Designing a minibinder for a helix-turn-helix domain protein

The target is a helix-turn-helix domain protein from Microbacteriaceae.

Target sequence: MVTRRSPARSRMLVELGANIARWRKLQGLSASQLAERAHVTRDTLRGIETGTGAPRMDSLLAVLNSLGLANTVIASTDPWNSTAGRALMDEQIGIAGQVGHTPNPAAQPNQPSAADRK

Starting binder sequence: SRKSRAELDAILDTALEAIESSPDGAVAALRILRDNGDDDDPDYYLFSTFLVMLYINKLEAAARS

Predicted complex (target, then binder):
């Protein structure tokens, strides 16, 4: 059975999309101009701004970057800035391998980037 | 084995609803994504993680206001 989009996901996407549209209008851009800058179709942008689409992450980031919002949004997802994120990272670090917190230099051959934690 | 799109949607929706469901819902949501992140669609997993983290941080920021 095909599941429908939940109310929670729909509210999130509608709010995010509305904020994107507000920023576009504040910058004096038409939907066509933003779509061209971000290298997305107008239909993709419409889906993003109305919250009805399921965009690829690259497309969403391209739109945010074209508005100058990417750094702000990326920072807002940093788990080190979140109580819940820190709690889960502490569990993962204790389990998954930053056990080099016990001081053992041989235990840190590579540090995963923050992007790799997703 | 590869999850269907419907299964991926259900995982995301469960995580997002967990955020709203209890005082510890944010941690529960992140565990749901971690425990179900082994799939063949890394773009959808990144999207799901992005949306869940964005919502968690929005709620935490509002609580600090």
């Amino acid at each position: 059975m095909v599941t429908r989009r939940s109310p929670a996901r729909s509210r999130m996407l509608v709010e995010l999309g509305a904020n994107i549209a507000r920023w576009r209008k504040l910058q004096g851009l038409s939907a066509s101009q933003l779509a061209e800058r971000a290298h997305v179709t107008r239909d993709t942008l419409r889906g993003i701004e109305t919250g009805t689409g399921a965009p690829r992450m690259d497309s969403l980031l391209a739109v945010l970057n074209s508005l100058g919002l990417a750094n702000t949004v990326i920072a807002s997802t940093d788990p080190w800035n979140s109580t819940a994120g820190r709690a889960l990272m502490d569990e993962q670090i204790g389990i998954a391998g930053q056990v080099g917190h016990t001081p053992n230099p041989a235990a840190q051959p590579n540090q995963p980037s923050a992007a790799d934690r997703k | 084995s590869r999850k269907s799109r419907a299964e991926l949607d259900a995982i995301l929706d469960t995580a997002l609803e967990a955020i709203e469901s209890s005082p510890d819902g944010a941690v529960a949501a992140l565990r749901i994504l971690r425990d179900n992140g082994d799939d063949d669609d890394p773009d959808y997993y990144l999207f799901s993680t992005f949306l869940v983290m964005l919502y968690i941080n929005k709620l935490e920021a509002a609580a600090r206001s």

All structures and binding outcomes here are computed predictions, and none comes from an experiment.

Problem 1. The starting binder receives R31K/F50L/Y55L/L59K. In helix 2, its Arg31 forms a salt bridge with target Glu91. In helix 3, Phe50 rests against target Met57, Leu60, Val73 and Thr77, Tyr55 meets target Met12, and Leu59 has no steady partner. How does binding respond?

Solution. The modelled interaction gets much stronger, and this variant becomes the working design. Binder Lys31 keeps the salt bridge and adds contact with target Leu88, Leu50 only grazes its pocket, Leu55 stays on target Met12, and Lys59 remains free. Binder Leu16 also reaches target Met12, while binder Asp13 lets go of target Ser6. Smaller side chains may seat helix 3 better, but this trial cannot apportion the credit.

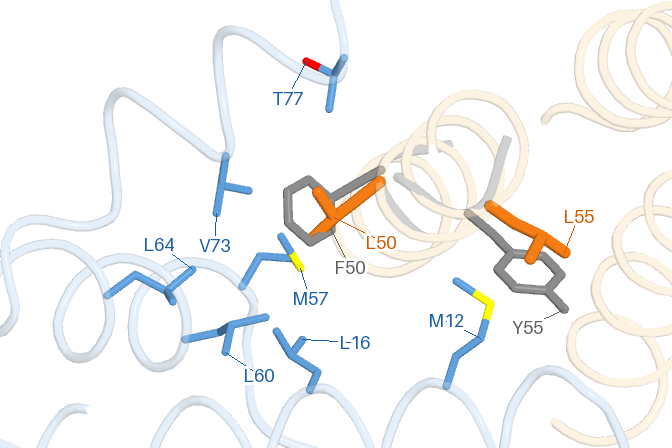
F50L and Y55L near target Met12, Met57, Leu60, Val73 and Thr77, with old side chains gray, new ones orange and target residues blue. Only one of the repeated predictions is pictured each time, with dashes for its possible hydrogen bonds; a bond that most other predictions lack is treated as absent in the text.

Problem 2. The working design receives L30R/M53S/L54A/N57D. Its helix 2 residue Leu30 touches target Ala84 and Leu88. In helix 3, Met53 contacts target Thr77, Leu54 brushes target Met12 and Ser76, and Asn57 hydrogen-bonds to the Ser76 backbone. What follows?

Solution. These edits are predicted to weaken binding greatly, and the binder can no longer be placed reliably. Arginine brings charge to a nonpolar patch, and aspartate cannot donate a hydrogen bond as asparagine does. Either could contribute, as could the shortened side chains.

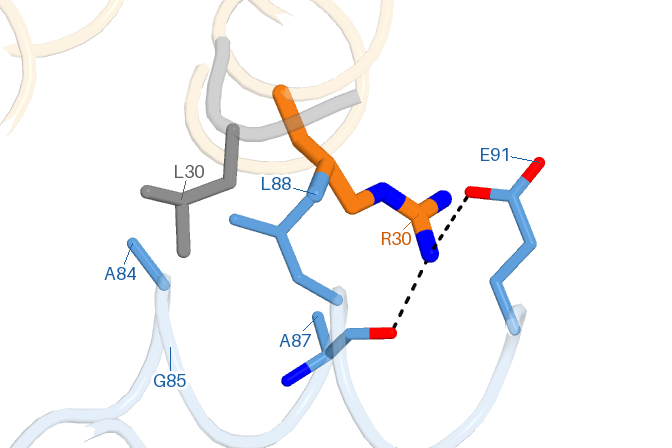
L30R beside target Ala84, Leu88 and Glu91.

Problem 3. Along binder helix 3, Asp43 touches target Arg56 and Met57 and hydrogen-bonds to the latter's backbone. Binder Leu46 skims target Met57, Leu51 covers target Met12 and Leu13, and Leu55 shares Met12. What does D43Q/L46A/L51T/L55M do?

Solution. Predicted binding is far weaker, with no trustworthy arrangement of the complex. Alanine and threonine offer less nonpolar surface than leucine, a plausible cost, though no edit is isolated.

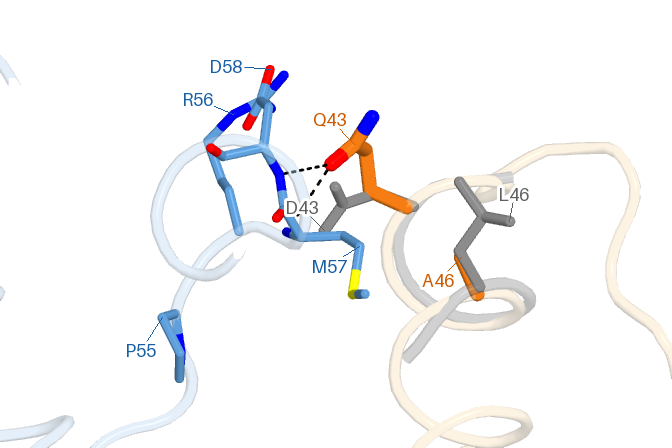
D43Q and L46A beside target Pro55 through Asp58.

Problem 4. Binder Leu50, in helix 3, makes only light contact with target Met57, Leu60, Val73 and Thr77. What happens when L50F restores the original ring?

Solution. The modelled interaction gets much weaker. Phe50 presses against all those residues and target Leu16, but the binder shifts position. The ring probably takes up room the helix needs to settle, so fuller contact at one site need not help the whole. This reversal supports F50L as a useful part of the first trial.

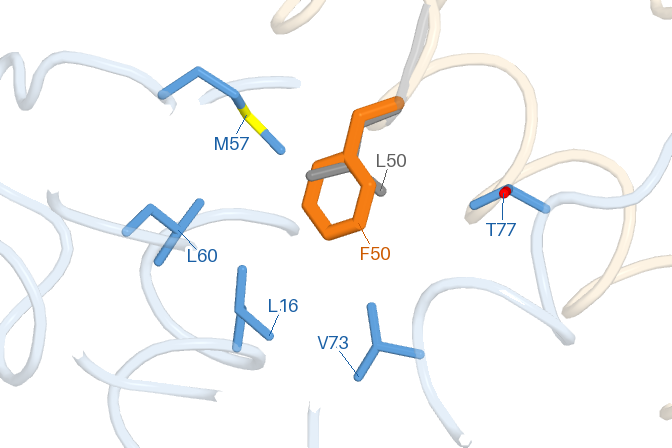
L50F among target Leu16, Met57, Leu60, Val73 and Thr77, with the earlier binder superimposed on the variant's pose.

Problem 5. Arg34, in binder helix 2, just reaches target Leu88 and Gln92. Does R34V change anything?

Solution. The edit is predicted to weaken binding sharply, leaving the binder's placement uncertain. Such faint contacts do not explain the loss. Perhaps the positive charge matters near target Glu91, or the branched valine suits the helix poorly.

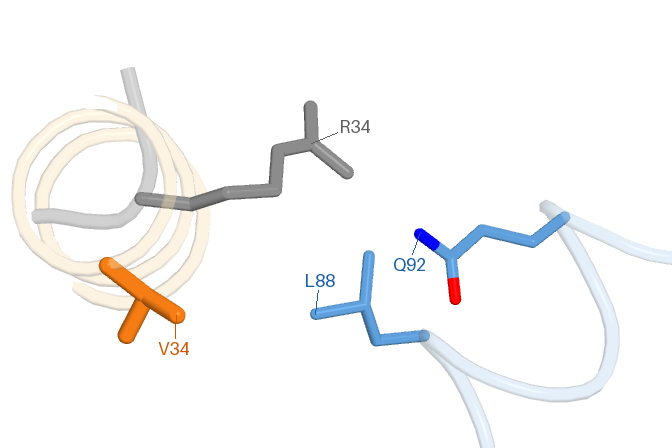
R34V near target Leu88 and Gln92, overlaid on the working design's pose.

Problem 6. In binder helix 1, Asp9 and Asp13 touch target Arg9, with Asp13 forming a salt bridge. Val27 in helix 2 meets target Ala84, and Asp43 in helix 3 holds target Arg56 and Met57. How does D9F/D13R/V27F/D43I fare?

Solution. Computed binding weakens greatly, and no dependable complex emerges. Removing acids and setting an arginine beside target Arg9 probably spoils the charge match, although the added bulk could also be responsible.

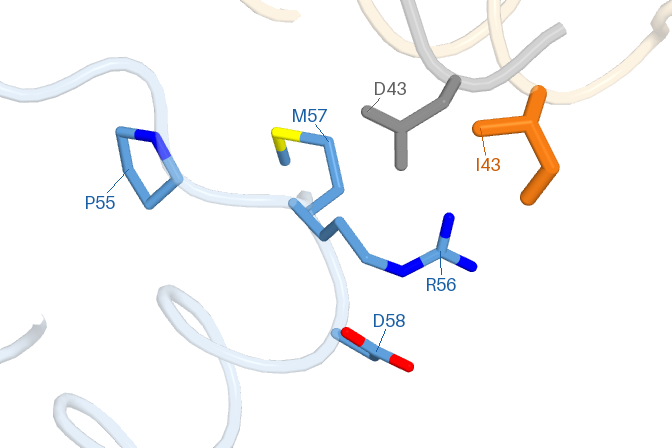
D43I beside target Pro55 through Asp58.

Problem 7. Binder Ser21 in helix 1 has no steady partner, and Lys31 in helix 2 engages target Leu88 and Glu91. In helix 3, Asp43 contacts target Arg56 and Met57, and Leu46 grazes Met57. What comes of S21A/K31R/D43E/L46G?

Solution. The result is a much weaker modelled interaction. Binder Arg31 keeps the salt bridge but leaves target Leu88, and Glu43 keeps the backbone hydrogen bond but leaves target Arg56. Neither Ala21 nor Gly46 holds a contact. Lost packing and glycine's tendency to loosen helices are both possible causes.

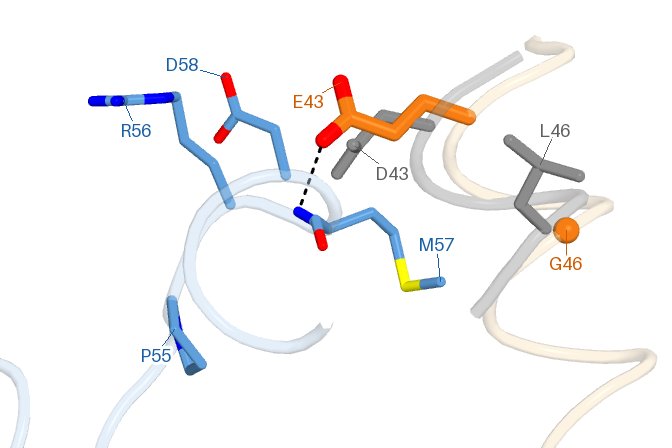
D43E and L46G near target Arg56, Met57 and Asp58.

Problem 8. Tyr45, in binder helix 3, makes no lasting contact with the target. What is the effect of Y45E?

Solution. It is predicted to strengthen binding, and the edit joins the working design. Glu45 has no steady partner either, though binder Leu51 now reaches target Arg9. Direct contacts at the edited site do not explain the gain. Extra negative charge may complement the target's arginine-rich surface from a distance.

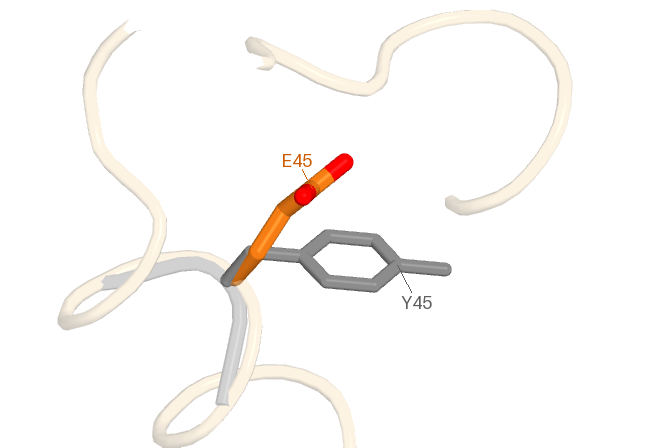
Y45E, with no target residue near enough to draw.

Problem 9. In the working design, Leu46 of helix 3 now lies against target Met57. How does L46F affect binding?

Solution. The modelled interaction becomes far weaker. Phe46 still touches target Met57, and binder Leu50 and Leu51 gain target Thr77 and Leu13 respectively, but the binder moves. As at position 50, a ring seems to force a less favorable seating.

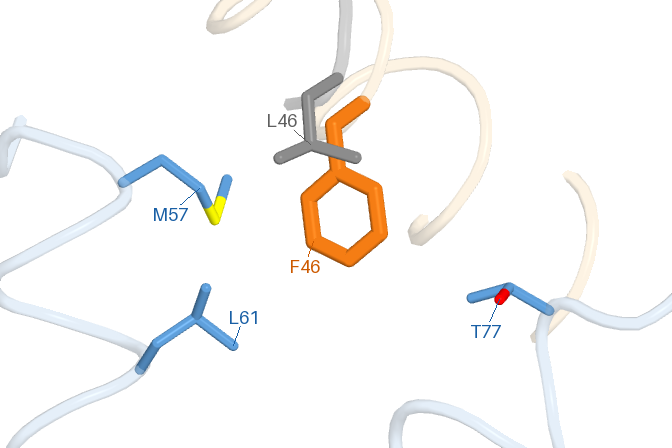
L46F near target Met57, Leu61 and Thr77.

Problem 10. Glu60, late in binder helix 3, sits against target Ser82 and Thr83 and hydrogen-bonds to the backbone of Thr83 and Ala84. What does E60Y bring?

Solution. A large weakening of binding is predicted. Tyr60 finds no steady partner, and target Arg9 loses both its salt bridge to binder Asp9 and its contact with binder Leu51. Glutamate probably caps the exposed backbone NH groups where a target helix begins, a job that tyrosine does poorly.

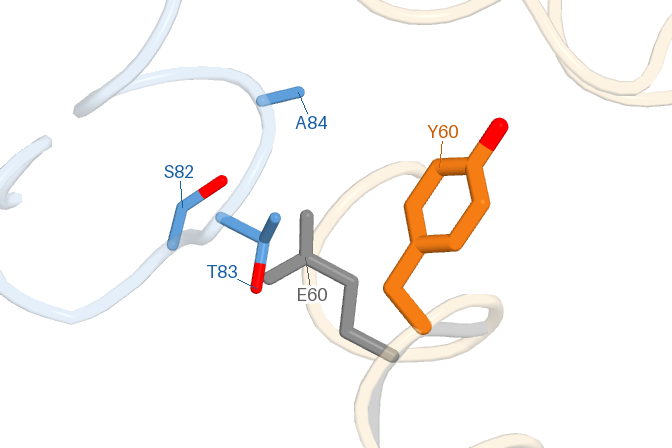
E60Y beside target Ser82, Thr83 and Ala84.

Problem 11. Leu55, in binder helix 3, rests on target Met12. What if L55Y brings back the starting residue?

Solution. This is predicted to weaken binding substantially. Tyr55 still meets target Met12, while binder Leu51 trades target Arg9 for Leu13. Compact, nonpolar leucine apparently fits better, which suggests that Y55L also helped in the first trial.

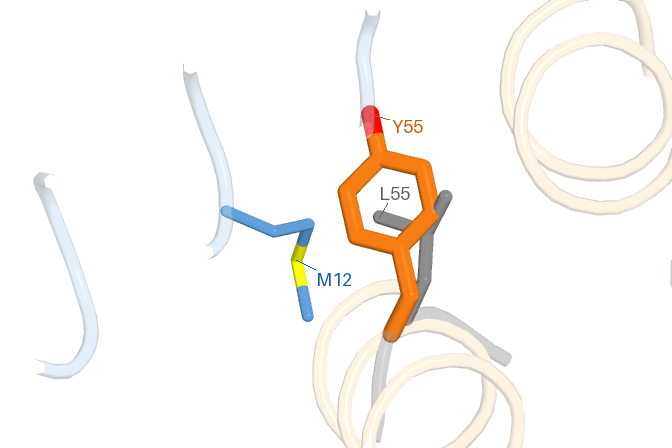
L55Y beside target Met12.

Problem 12. Binder Arg5, early in helix 1, has only a glancing contact with target Ala54. How does R5M turn out?

Solution. The modelled interaction gets much weaker. Met5 has no steady contact, and binder Asp13 regains a hydrogen bond to target Ser6. These small changes offer no clear explanation for so large a loss.

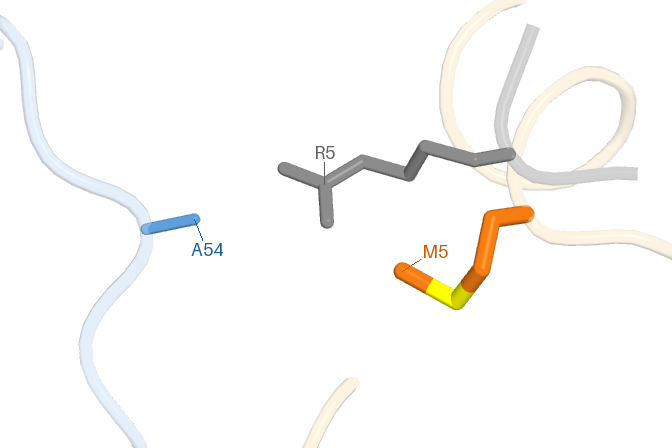
R5M near target Ala54.

Problem 13. Asp13, in binder helix 1, lies against target Arg9 and forms a salt bridge with it. What does D13V do?

Solution. Predicted binding weakens steeply, and the binder has no reliable docking position. Valine cannot pair with arginine's charge, so the missing bridge is a likely cause. That also fits trial 6, which included D13R.

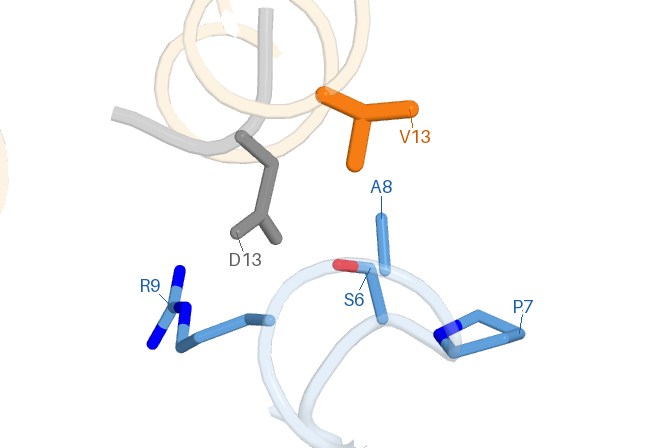
D13V beside target Ser6 through Arg9.

Problem 14. Farther along binder helix 1, Glu20 forms a salt bridge with target Arg11. What follows from E20R?

Solution. The edit is predicted to weaken binding greatly, and the complex is too uncertain for its contacts to be read. Reversing the charge presumably turns attraction to target Arg11 into repulsion.

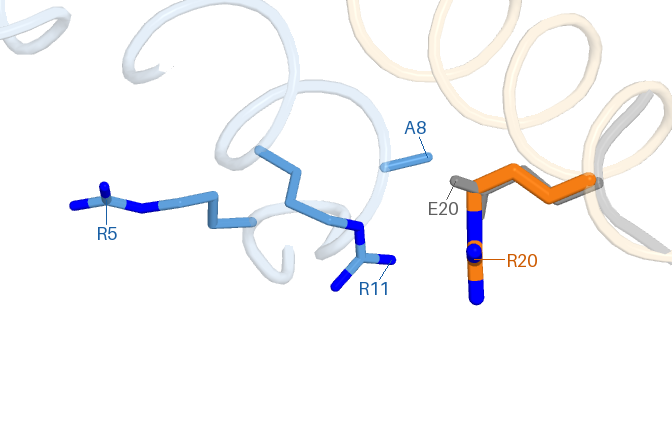
E20R near target Arg5, Ala8 and Arg11.

Problem 15. In binder helix 3, Leu46 touches target Met57, Phe47 target Leu13 and Met57, Met53 target Thr77, and Leu55 target Met12. How does L46M/F47Y/M53V/L55Y compare with the working design?

Solution. Its modelled interaction is far weaker, with no convincing placement. L55Y was already costly alone, so the other edits are hard to judge, though Tyr47 may put a hydroxyl into nonpolar surroundings.

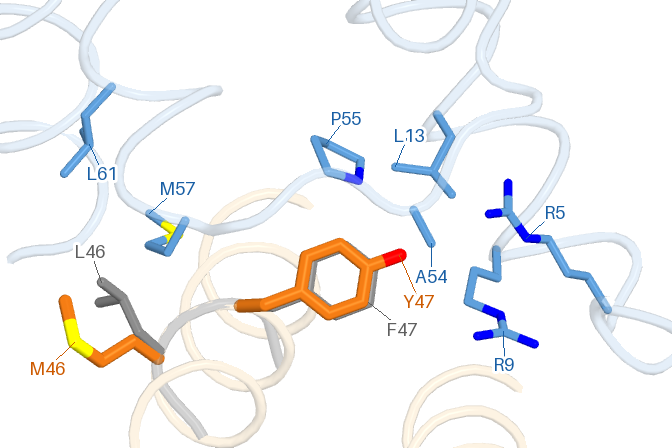
F47Y and L46M near target Arg9, Leu13, Met57 and Leu61.

Problem 16. E20K puts lysine in place of the binder's helix 1 glutamate that pairs with target Arg11. What is the outcome?

Solution. Binding is predicted to weaken greatly, and the binding geometry is unresolved. Lysine and arginine differ in shape yet fare alike here, which points toward charge as the cause.

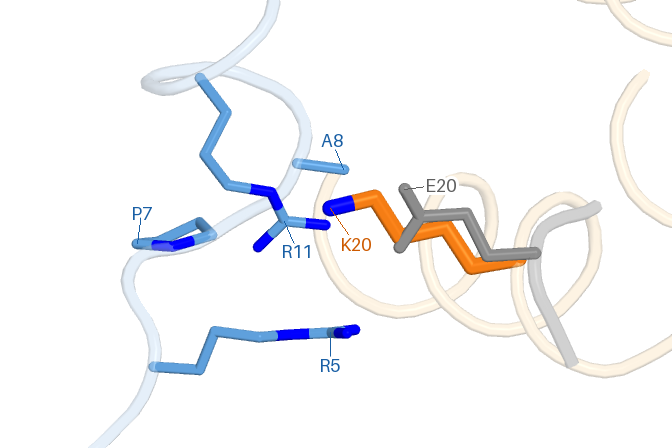
E20K near target Arg5, Ala8 and Arg11, overlaid on the working design's pose.

Problem 17. In binder helix 1, Leu12 touches target Arg9 and Glu20 pairs with target Arg11. In helix 3, Asp43 bonds to the target Met57 backbone, and Phe47 meets target Leu13 and Met57. What does L12Y/E20D/D43N/F47W do?

Solution. The modelled interaction gets much weaker, and no reliable structure results. Larger rings may crowd the interface, the shorter Asp20 may miss its partner, and Asn43 gives up a charge. Their separate effects are unknown.

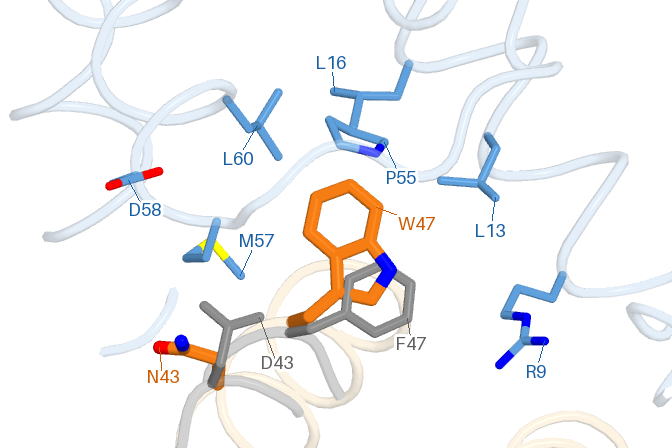
F47W and D43N near target Leu13, Met57, Asp58 and Leu60.

The best design overall carries R31K/Y45E/F50L/Y55L/L59K, from trials 1 and 8, and is predicted to bind much more strongly than the starting binder.

Final binder sequence: SRKSRAELDAILDTALEAIESSPDGAVAALKILRDNGDDDDPDYELFSTLLVMLLINKKEAAARS

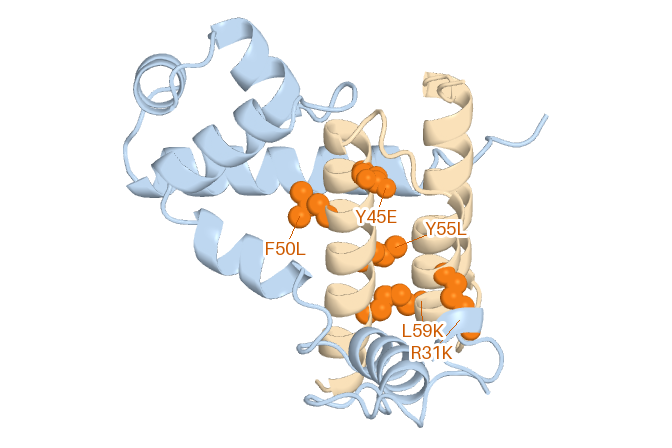
The whole final complex, with the target pale blue, the binder pale orange and side chains that differ from the start as orange spheres.

The predictions favor a binder whose helix 1 offers acids to the target's arginines: Asp9 and Asp13 for target Arg9, and Glu20 for target Arg11. Single edits support Asp13 and Glu20 most directly. In binder helix 2, Val27 and Leu30 supply nonpolar contact with target Ala84 and Leu88, while Lys31 pairs with target Glu91.

On binder helix 3, they favor a nonpolar face of moderate bulk. Leu46, Phe47, Leu51, Met53 and Leu55 cover target Met12, Leu13, Met57 and Thr77, with binder Leu50 fitting loosely. Polar binder residues flank this face: Asp43, Asn57 and Glu60 hydrogen-bond to the target backbone, and Lys58 pairs with target Glu15. Away from direct contact, glutamate is preferred to tyrosine at binder position 45.

The predictions disfavor phenylalanine at binder positions 46 and 50, tyrosine at 55 and 60, loss of the acid at 13, and positive charge at 20. They also favor keeping binder Arg5 and Arg34, despite how little either touches the target.